# A nanobody interface on the REDY-like protein HapK

## The starting design and how it sits

The target is the REDY-like protein HapK from Atribacterota, and the binder is a nanobody. The structures and the verdicts on binding below are computed predictions; none of them is an experimental measurement. Residues are numbered sequentially along each chain.

Target sequence: MKQMQVIINLFNLKPGADAEEFKKWSKKVDQRTAPSQKGVYSLKVVELKKNDKGVNYQFAEIIKVLSNEAWEEALKTDEMIEVVKQWGKWGDSSSLVSWYGDLF

Starting nanobody sequence: QVQLVESGGGLVQAGGTLKLSCAASGSFFPLLLMAWYRQAPGKQRELVASIEVSDDTKYADSVKGRFTISKDNAENTLYLRMNSLKPEDTAVYYCKAERGHYLPAGTYWGQGTQVTVSS

The two are predicted to dock like this:
């Protein structure tokens, strides 16, 4: 039985970035474009509100895919390359932490 | 996998100019976070300049106004144009690539290219 794979990204926005503008863009562009790609089931972004351990990240991003290979093929499309470039308008790449796992 | 090969180093007089190149192999070059680092004898490796997927750039204070980082996505190549070189710029220069947002994690380094600035 093949398991779906999940990518979990934690990140902050750049100092001074407009979080409401980012969330609007994320819902309209990122979260719609990624699932339109073959083998990508969903991309959801969570604004992190509560943390009982003192870890400071603003957002979590959860991507469900058929496989890492399917995700890599999606990233080769012009649409996904443009999405990643646009994310960089707000996202602080130096804050990014990623996990890759199997959904069980 | 990403392989990085630097070139363009050499011996130059103070005040001179060099252009370093870093040829990258592998897919996803437009999505790589790329940077130049340098290491002088007896010192730790330090960031010189970086360029994000969005093309936003950052520079170490010691090189601002003198060095320019750029990339060519069609040629899969990162550049560092170095003007007004000083003896203090003497170091091995390394290309670094990180897989950015959405790519599996990975950090890759080139072998380095020597830059020597004489008085």

All three binder loops touch the target in the starting model. In CDR1, F28 lies against target E72 and K76, L31 sits among target L75, I81 and V84, and L33 meets target S93. In CDR2, E52 and D56 form salt bridges with target K14, V53 packs against target V84 and K85, and S54 rests on target G88.

CDR3 goes deepest. H101 packs against target N9, F11, W87 and L96 and hydrogen-bonds to target E61. Y102 hydrogen-bonds to target D30 and E61 and packs among L43, I63, W71, L75, M80 and V84, while its backbone bonds to W71. Beside it, L103 packs on target L75 and P104 on target Y100. The site is thus a greasy patch ringed by charged residues, both acidic and lysine. This design is the first reference.

## The outer edge of CDR1 and the centre of CDR3

The first design combines F to K at position 28 with Y to K at position 102. The pair is predicted to be neutral, so the starting design remains the reference. K28 exchanges aromatic packing for a salt bridge with target E72. K102 forms salt bridges with target D30 and E61 and keeps its backbone bond to W71, but loses packing on target L43 and I63. A plausible reading is that the charge pairing gained roughly offsets the nonpolar contact lost.

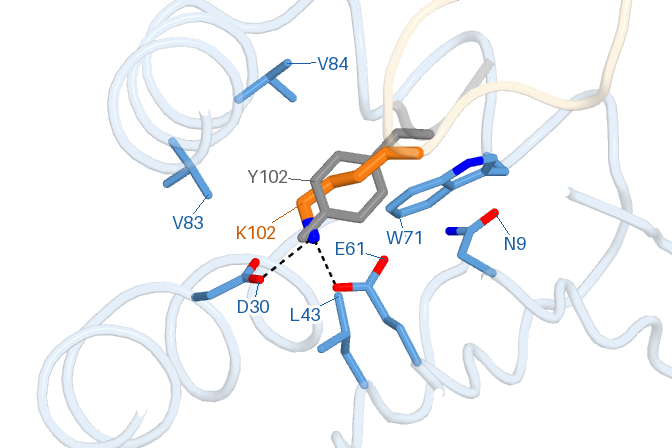
Close-up of Y to K at position 102, with the old side chain in gray, the new one in orange and target residues, including D30, E61, W71 and V84, in blue. Here and below, any dashes link polar atoms that lie close in one sampled model; only those that persist from model to model count as bonds in the text.

## CDR2 against G88

The next design carries S to N at position 54. It comes out ahead in the prediction and becomes the reference. S54 only packs against target G88. N54 also reaches target K85, and its side chain hydrogen-bonds to the backbone of G88. The longer, polar amide probably helps by adding this bond without adding charge.

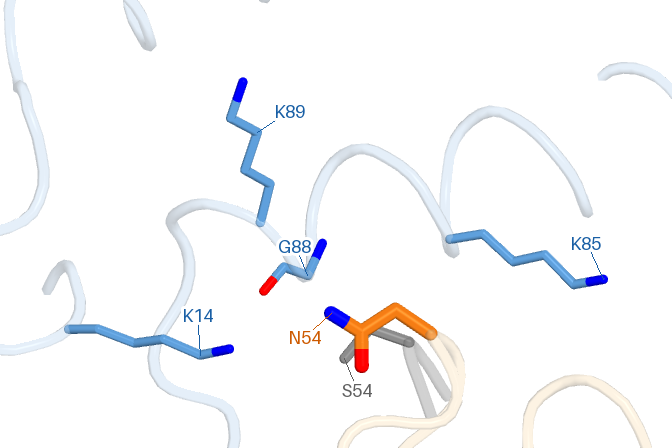
Close-up of S to N at position 54, with target residues K14, K85, G88 and K89.

The same position then changes from N to D. This mutation is predicted to be deleterious, and N54 stays in the reference. Aspartate is close to asparagine in size but carries a negative charge. The model does not settle on a reliable placement for D54, so its contacts cannot explain the result. Nearby lysines might seem to invite an acid, yet the prediction does not favor one here.

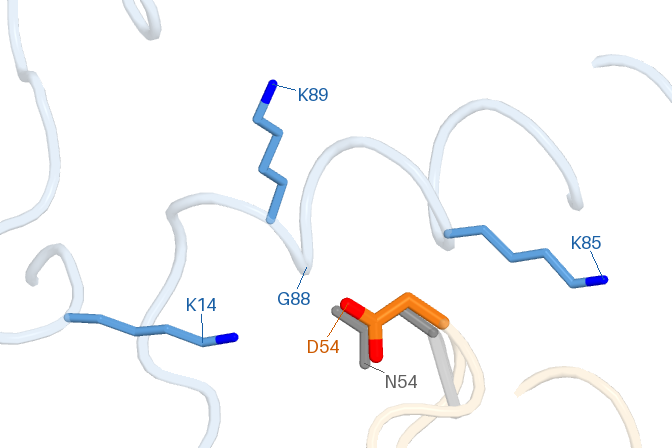
Close-up of N to D at position 54, with target residues K14, K85, G88 and K89.

## Where CDR1 and CDR3 meet the sheet

Two mutations arrive together: L to N at position 33 and H to Y at position 101. The modelled interface improves, and both enter the reference. N33 makes only marginal contact with target S93. Y101 keeps the hydrogen bond to target E61 and packs on E61, V84 and W87, giving up contacts with N9 and L96. Tyrosine can offer both an aromatic face and a polar hydroxyl, which suits this mixed surface, but the design cannot show which mutation matters more.

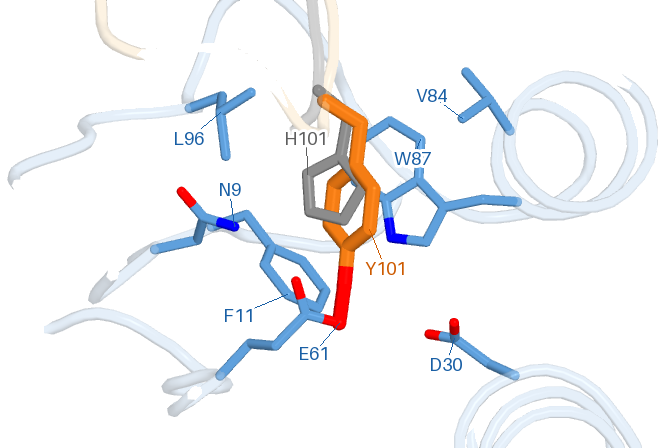
Close-up of H to Y at position 101, with target residues including E61, V84, W87 and L96.

Next come L to F at position 31 and P to V at position 104. Together they are predicted to be strongly deleterious, and the reference is unchanged. F31 touches the same target residues as L31 did, namely L75, I81 and V84, and V104 packs on target Y100. The larger aromatic ring may fit poorly in a space that holds leucine, but the contacts do not show this, and the two mutations are not separated.

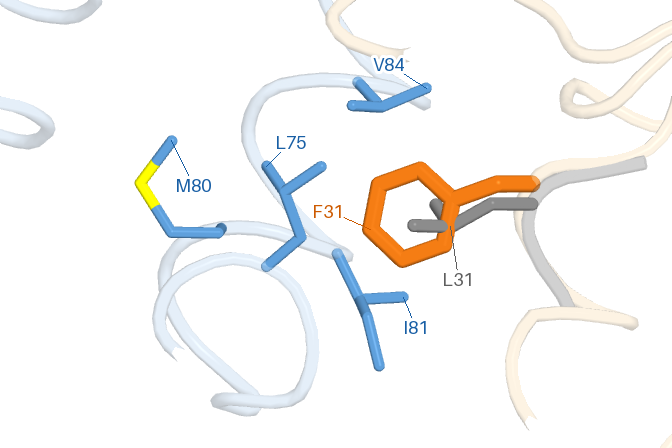
Close-up of L to F at position 31, with target residues L75, M80, I81 and V84.

R to P at position 99, in CDR3, is tested alone. The design falls behind the reference, which is kept. In the reference, R99 forms a salt bridge with target E72; P99 has no steady contact with the target. Loss of the positive charge opposite an acid is the likely reason, although N54 also loses its packing on G88 in this model.

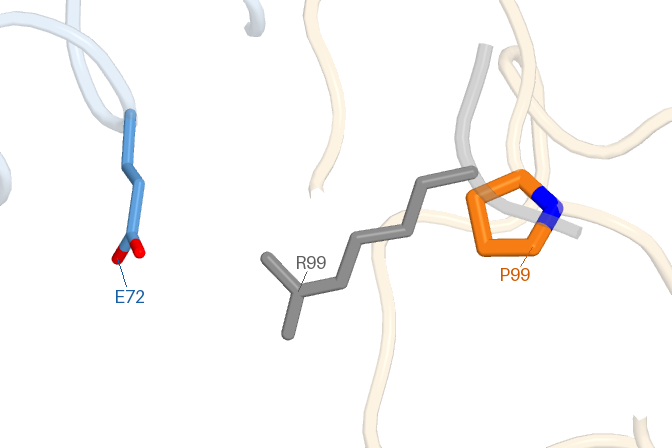
Close-up of R to P at position 99, with target residue E72.

The following design joins Y to F at position 101 with A to E at position 105. The modelled interface deteriorates, so Y101 and A105 remain. F101 still packs on target V84 and W87 and gains L96, but without a hydroxyl it loses the hydrogen bond to target E61. That lost polar contact may account for the drop. E105, like A105, makes no steady contact, though its share in the outcome cannot be excluded.

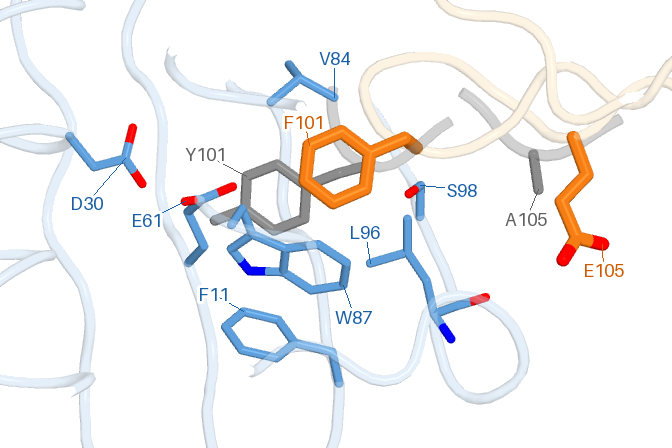
Close-up of Y to F at position 101 and A to E at position 105, with target residues including E61, W87, L96 and S98.

At position 28, F now changes to W. The prediction calls this deleterious, and F28 is retained. W28 packs on target E72 and K76, whereas F28 in the reference packs on K76 and I81. Neighboring P30 picks up I81, and Y102 gains L43 and I63. On contacts alone the design looks no poorer, so they leave the result unexplained.

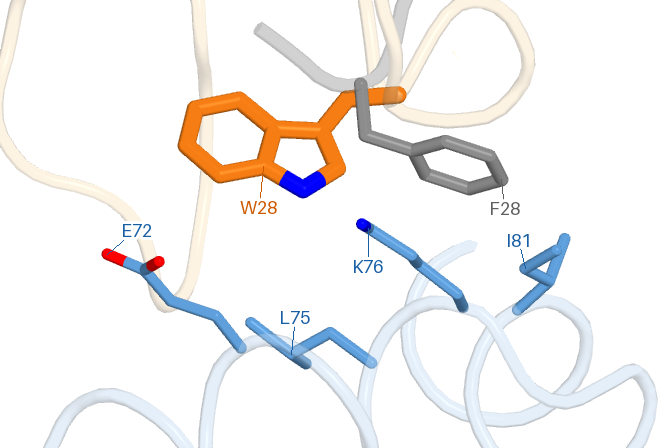
Close-up of F to W at position 28, with target residues E72, L75, K76 and I81.

Position 99 is revisited with R to T. This too is predicted to be deleterious, and R99 stays. Threonine is polar but short and uncharged; it cannot replace the salt bridge with target E72 and has no steady contact of its own. The result agrees with the charge-based reading given for proline.

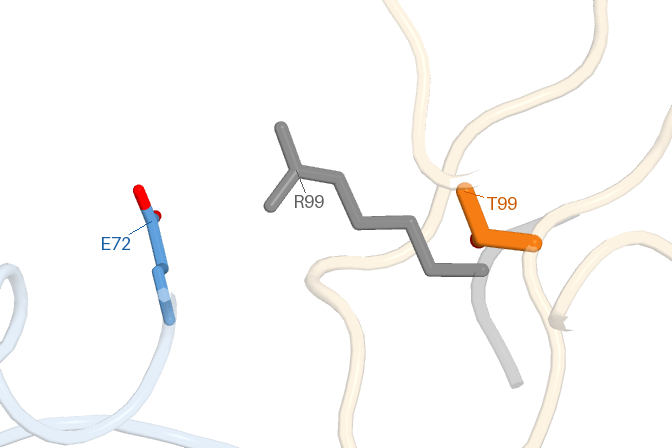
Close-up of R to T at position 99, with target residue E72.

## The CDR3 centre and its surroundings

Y to L at position 102 comes out ahead in the prediction, and L102 joins the reference. In the preceding reference, Y102 had only a steady packing contact with target L75. L102 packs on W71, L75 and V84, and its backbone hydrogen-bonds to W71. A compact, nonpolar side chain probably suits these largely nonpolar neighbors better than a bulkier phenol.

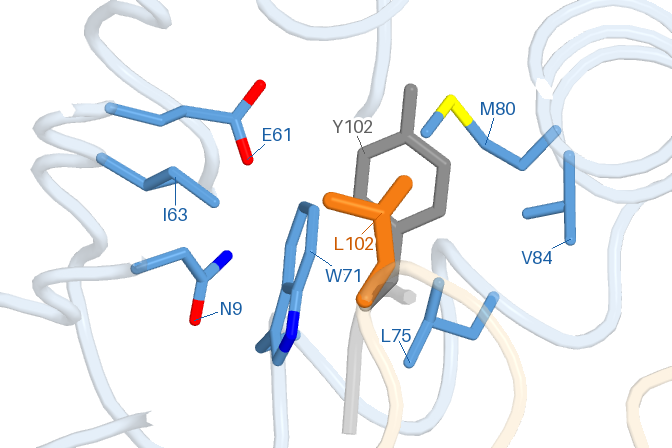
Close-up of Y to L at position 102, with target residues including W71, L75, M80 and V84.

L to R at position 31 follows. It is predicted to be strongly deleterious, leaving L31 in place. R31 still packs on target L75, I81 and V84, and its side chain even hydrogen-bonds to the backbone of L75. However, placing a charge among nonpolar side chains is probably costly, and F28 and P30 lose contacts nearby.

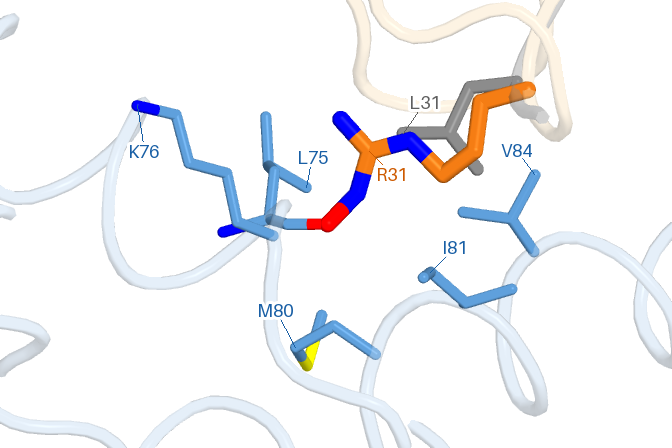
Close-up of L to R at position 31, with target residues L75, K76, M80, I81 and V84.

The next mutation is R to Y at position 99. The design ranks behind in the prediction, and arginine is kept once more. With L102 in place, R99 has shifted to a slight contact with target L96 and S98. Y99 has no steady contact, and F28 loses its packing on E72 and L75. Aromatic bulk does not appear to substitute for arginine's long, charged chain.

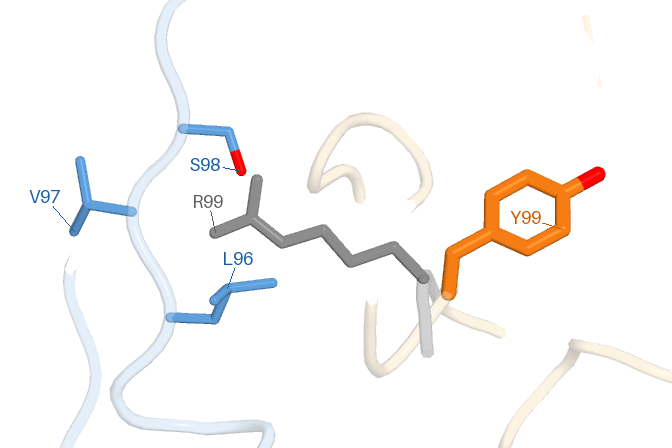
Close-up of R to Y at position 99, with target residues L96, V97 and S98.

L to I at position 31 and N to Q at position 33 are then made together. The modelled interface deteriorates sharply, and neither is carried forward. I31 keeps target I81 and V84 but loses L75, while Q33 retains the hydrogen bond to target S93 that N33 makes in the reference. The lost L75 contact hints that even a small change in shape at position 31 matters, though the pair leaves the cause open.

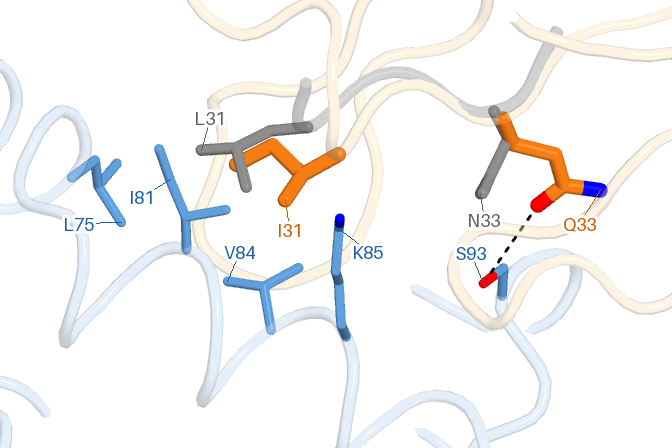
Close-up of L to I at position 31 and N to Q at position 33, with target residues L75, I81, V84, K85 and S93.

## Position 54 among the lysines

N to K at position 54 returns to CDR2. It is predicted to be strongly deleterious, so N54 is retained. K54 packs on target G88 and K89 but loses the hydrogen bond to the G88 backbone and the contact with K85. It also brings a positive charge close to target K14, and repulsion between like charges is a likely contributor.

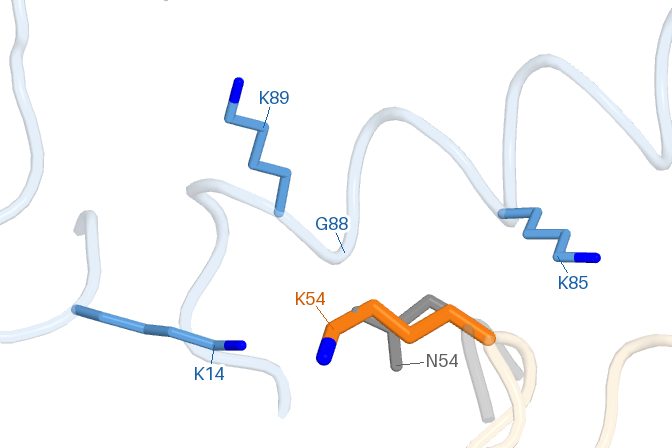
Close-up of N to K at position 54, with target residues K14, K85, G88 and K89.

## The far end of CDR3

One design combines L to Y at position 32 with A to P at position 105. The prediction puts it far ahead, and both mutations enter the reference. Y32 makes no steady contact with the target, as was true of L32. P105 packs on target S98, where A105 had no steady contact. That single added contact seems too small to explain so large a gain, and the credit cannot be divided between the two mutations.

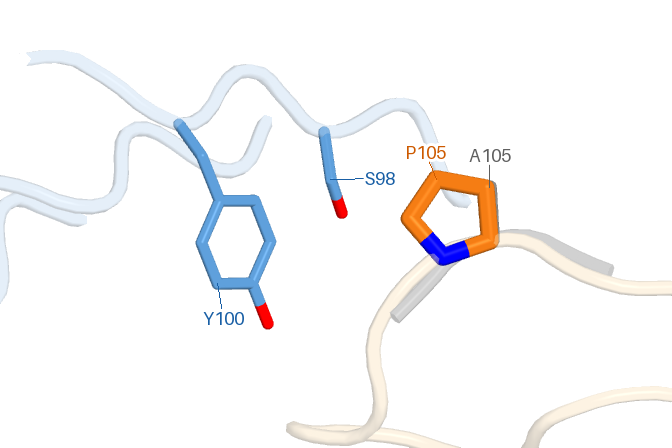
Close-up of A to P at position 105, with target residues S98 and Y100.

P to I at position 105 is tested alone against that reference. It is predicted to be strongly deleterious, and P105 stays. I105 still packs on target S98, while R99 loses its packing on L96. Greater nonpolar bulk clearly brings no predicted benefit, but the contacts do not reveal why the loss is so large.

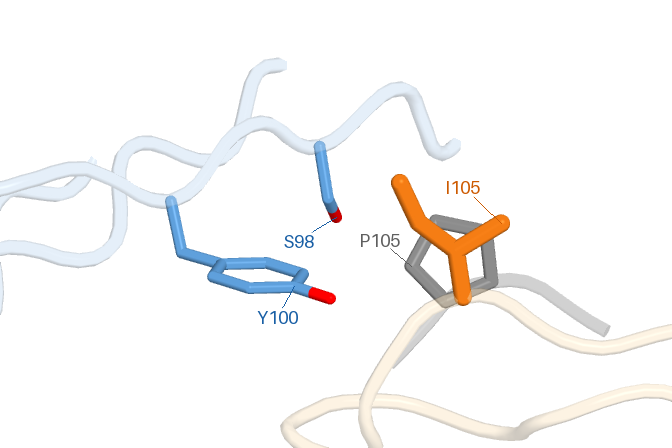
Close-up of P to I at position 105, with target residues S98 and Y100.

## The final interface

The overall best is the reference carrying Y32, N33, N54, Y101, L102 and P105. It is predicted to be far better than the starting design, with a confidently modelled interface.

Final nanobody sequence: QVQLVESGGGLVQAGGTLKLSCAASGSFFPLYNMAWYRQAPGKQRELVASIEVNDDTKYADSVKGRFTISKDNAENTLYLRMNSLKPEDTAVYYCKAERGYLLPPGTYWGQGTQVTVSS

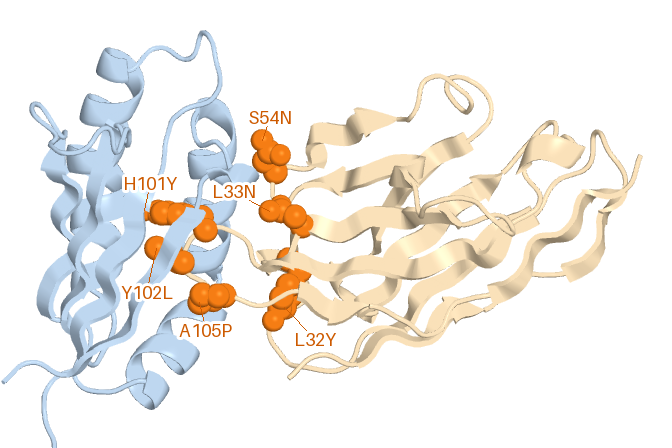
The whole final complex, with the target in pale blue, the binder in pale orange and the side chains that differ from the start as orange spheres.

## What this target wants from a binder

The predictions favor a nonpolar core edged with selective polar contacts. At position 31, leucine facing target L75, I81 and V84 is preferred: arginine alone is strongly unfavorable, and the phenylalanine and isoleucine designs also fall far behind, though each carries a second mutation. At position 102, leucine is favored over tyrosine beside target W71, L75 and V84.

Position 101 appears to want an aromatic ring with a hydroxyl, able to pack on W87 and hydrogen-bond to E61, although both tests there involved a partner mutation. Position 54 favors neutral asparagine, bonded to the G88 backbone, over serine, aspartate or lysine. Position 99 favors arginine over proline, threonine or tyrosine; its partners shift from E72 to L96 and S98 as the design changes.

At position 28, phenylalanine is favored over tryptophan, while lysine is tested only in a neutral pair. Proline at position 105 is clearly favored over isoleucine; its advantage over alanine is tied to Y32. Asparagine at position 33 belongs to a favorable pair, but its own contribution remains unknown. The changes to avoid are charge in the L31 pocket, added positive charge near K14, and the loss of arginine at position 99.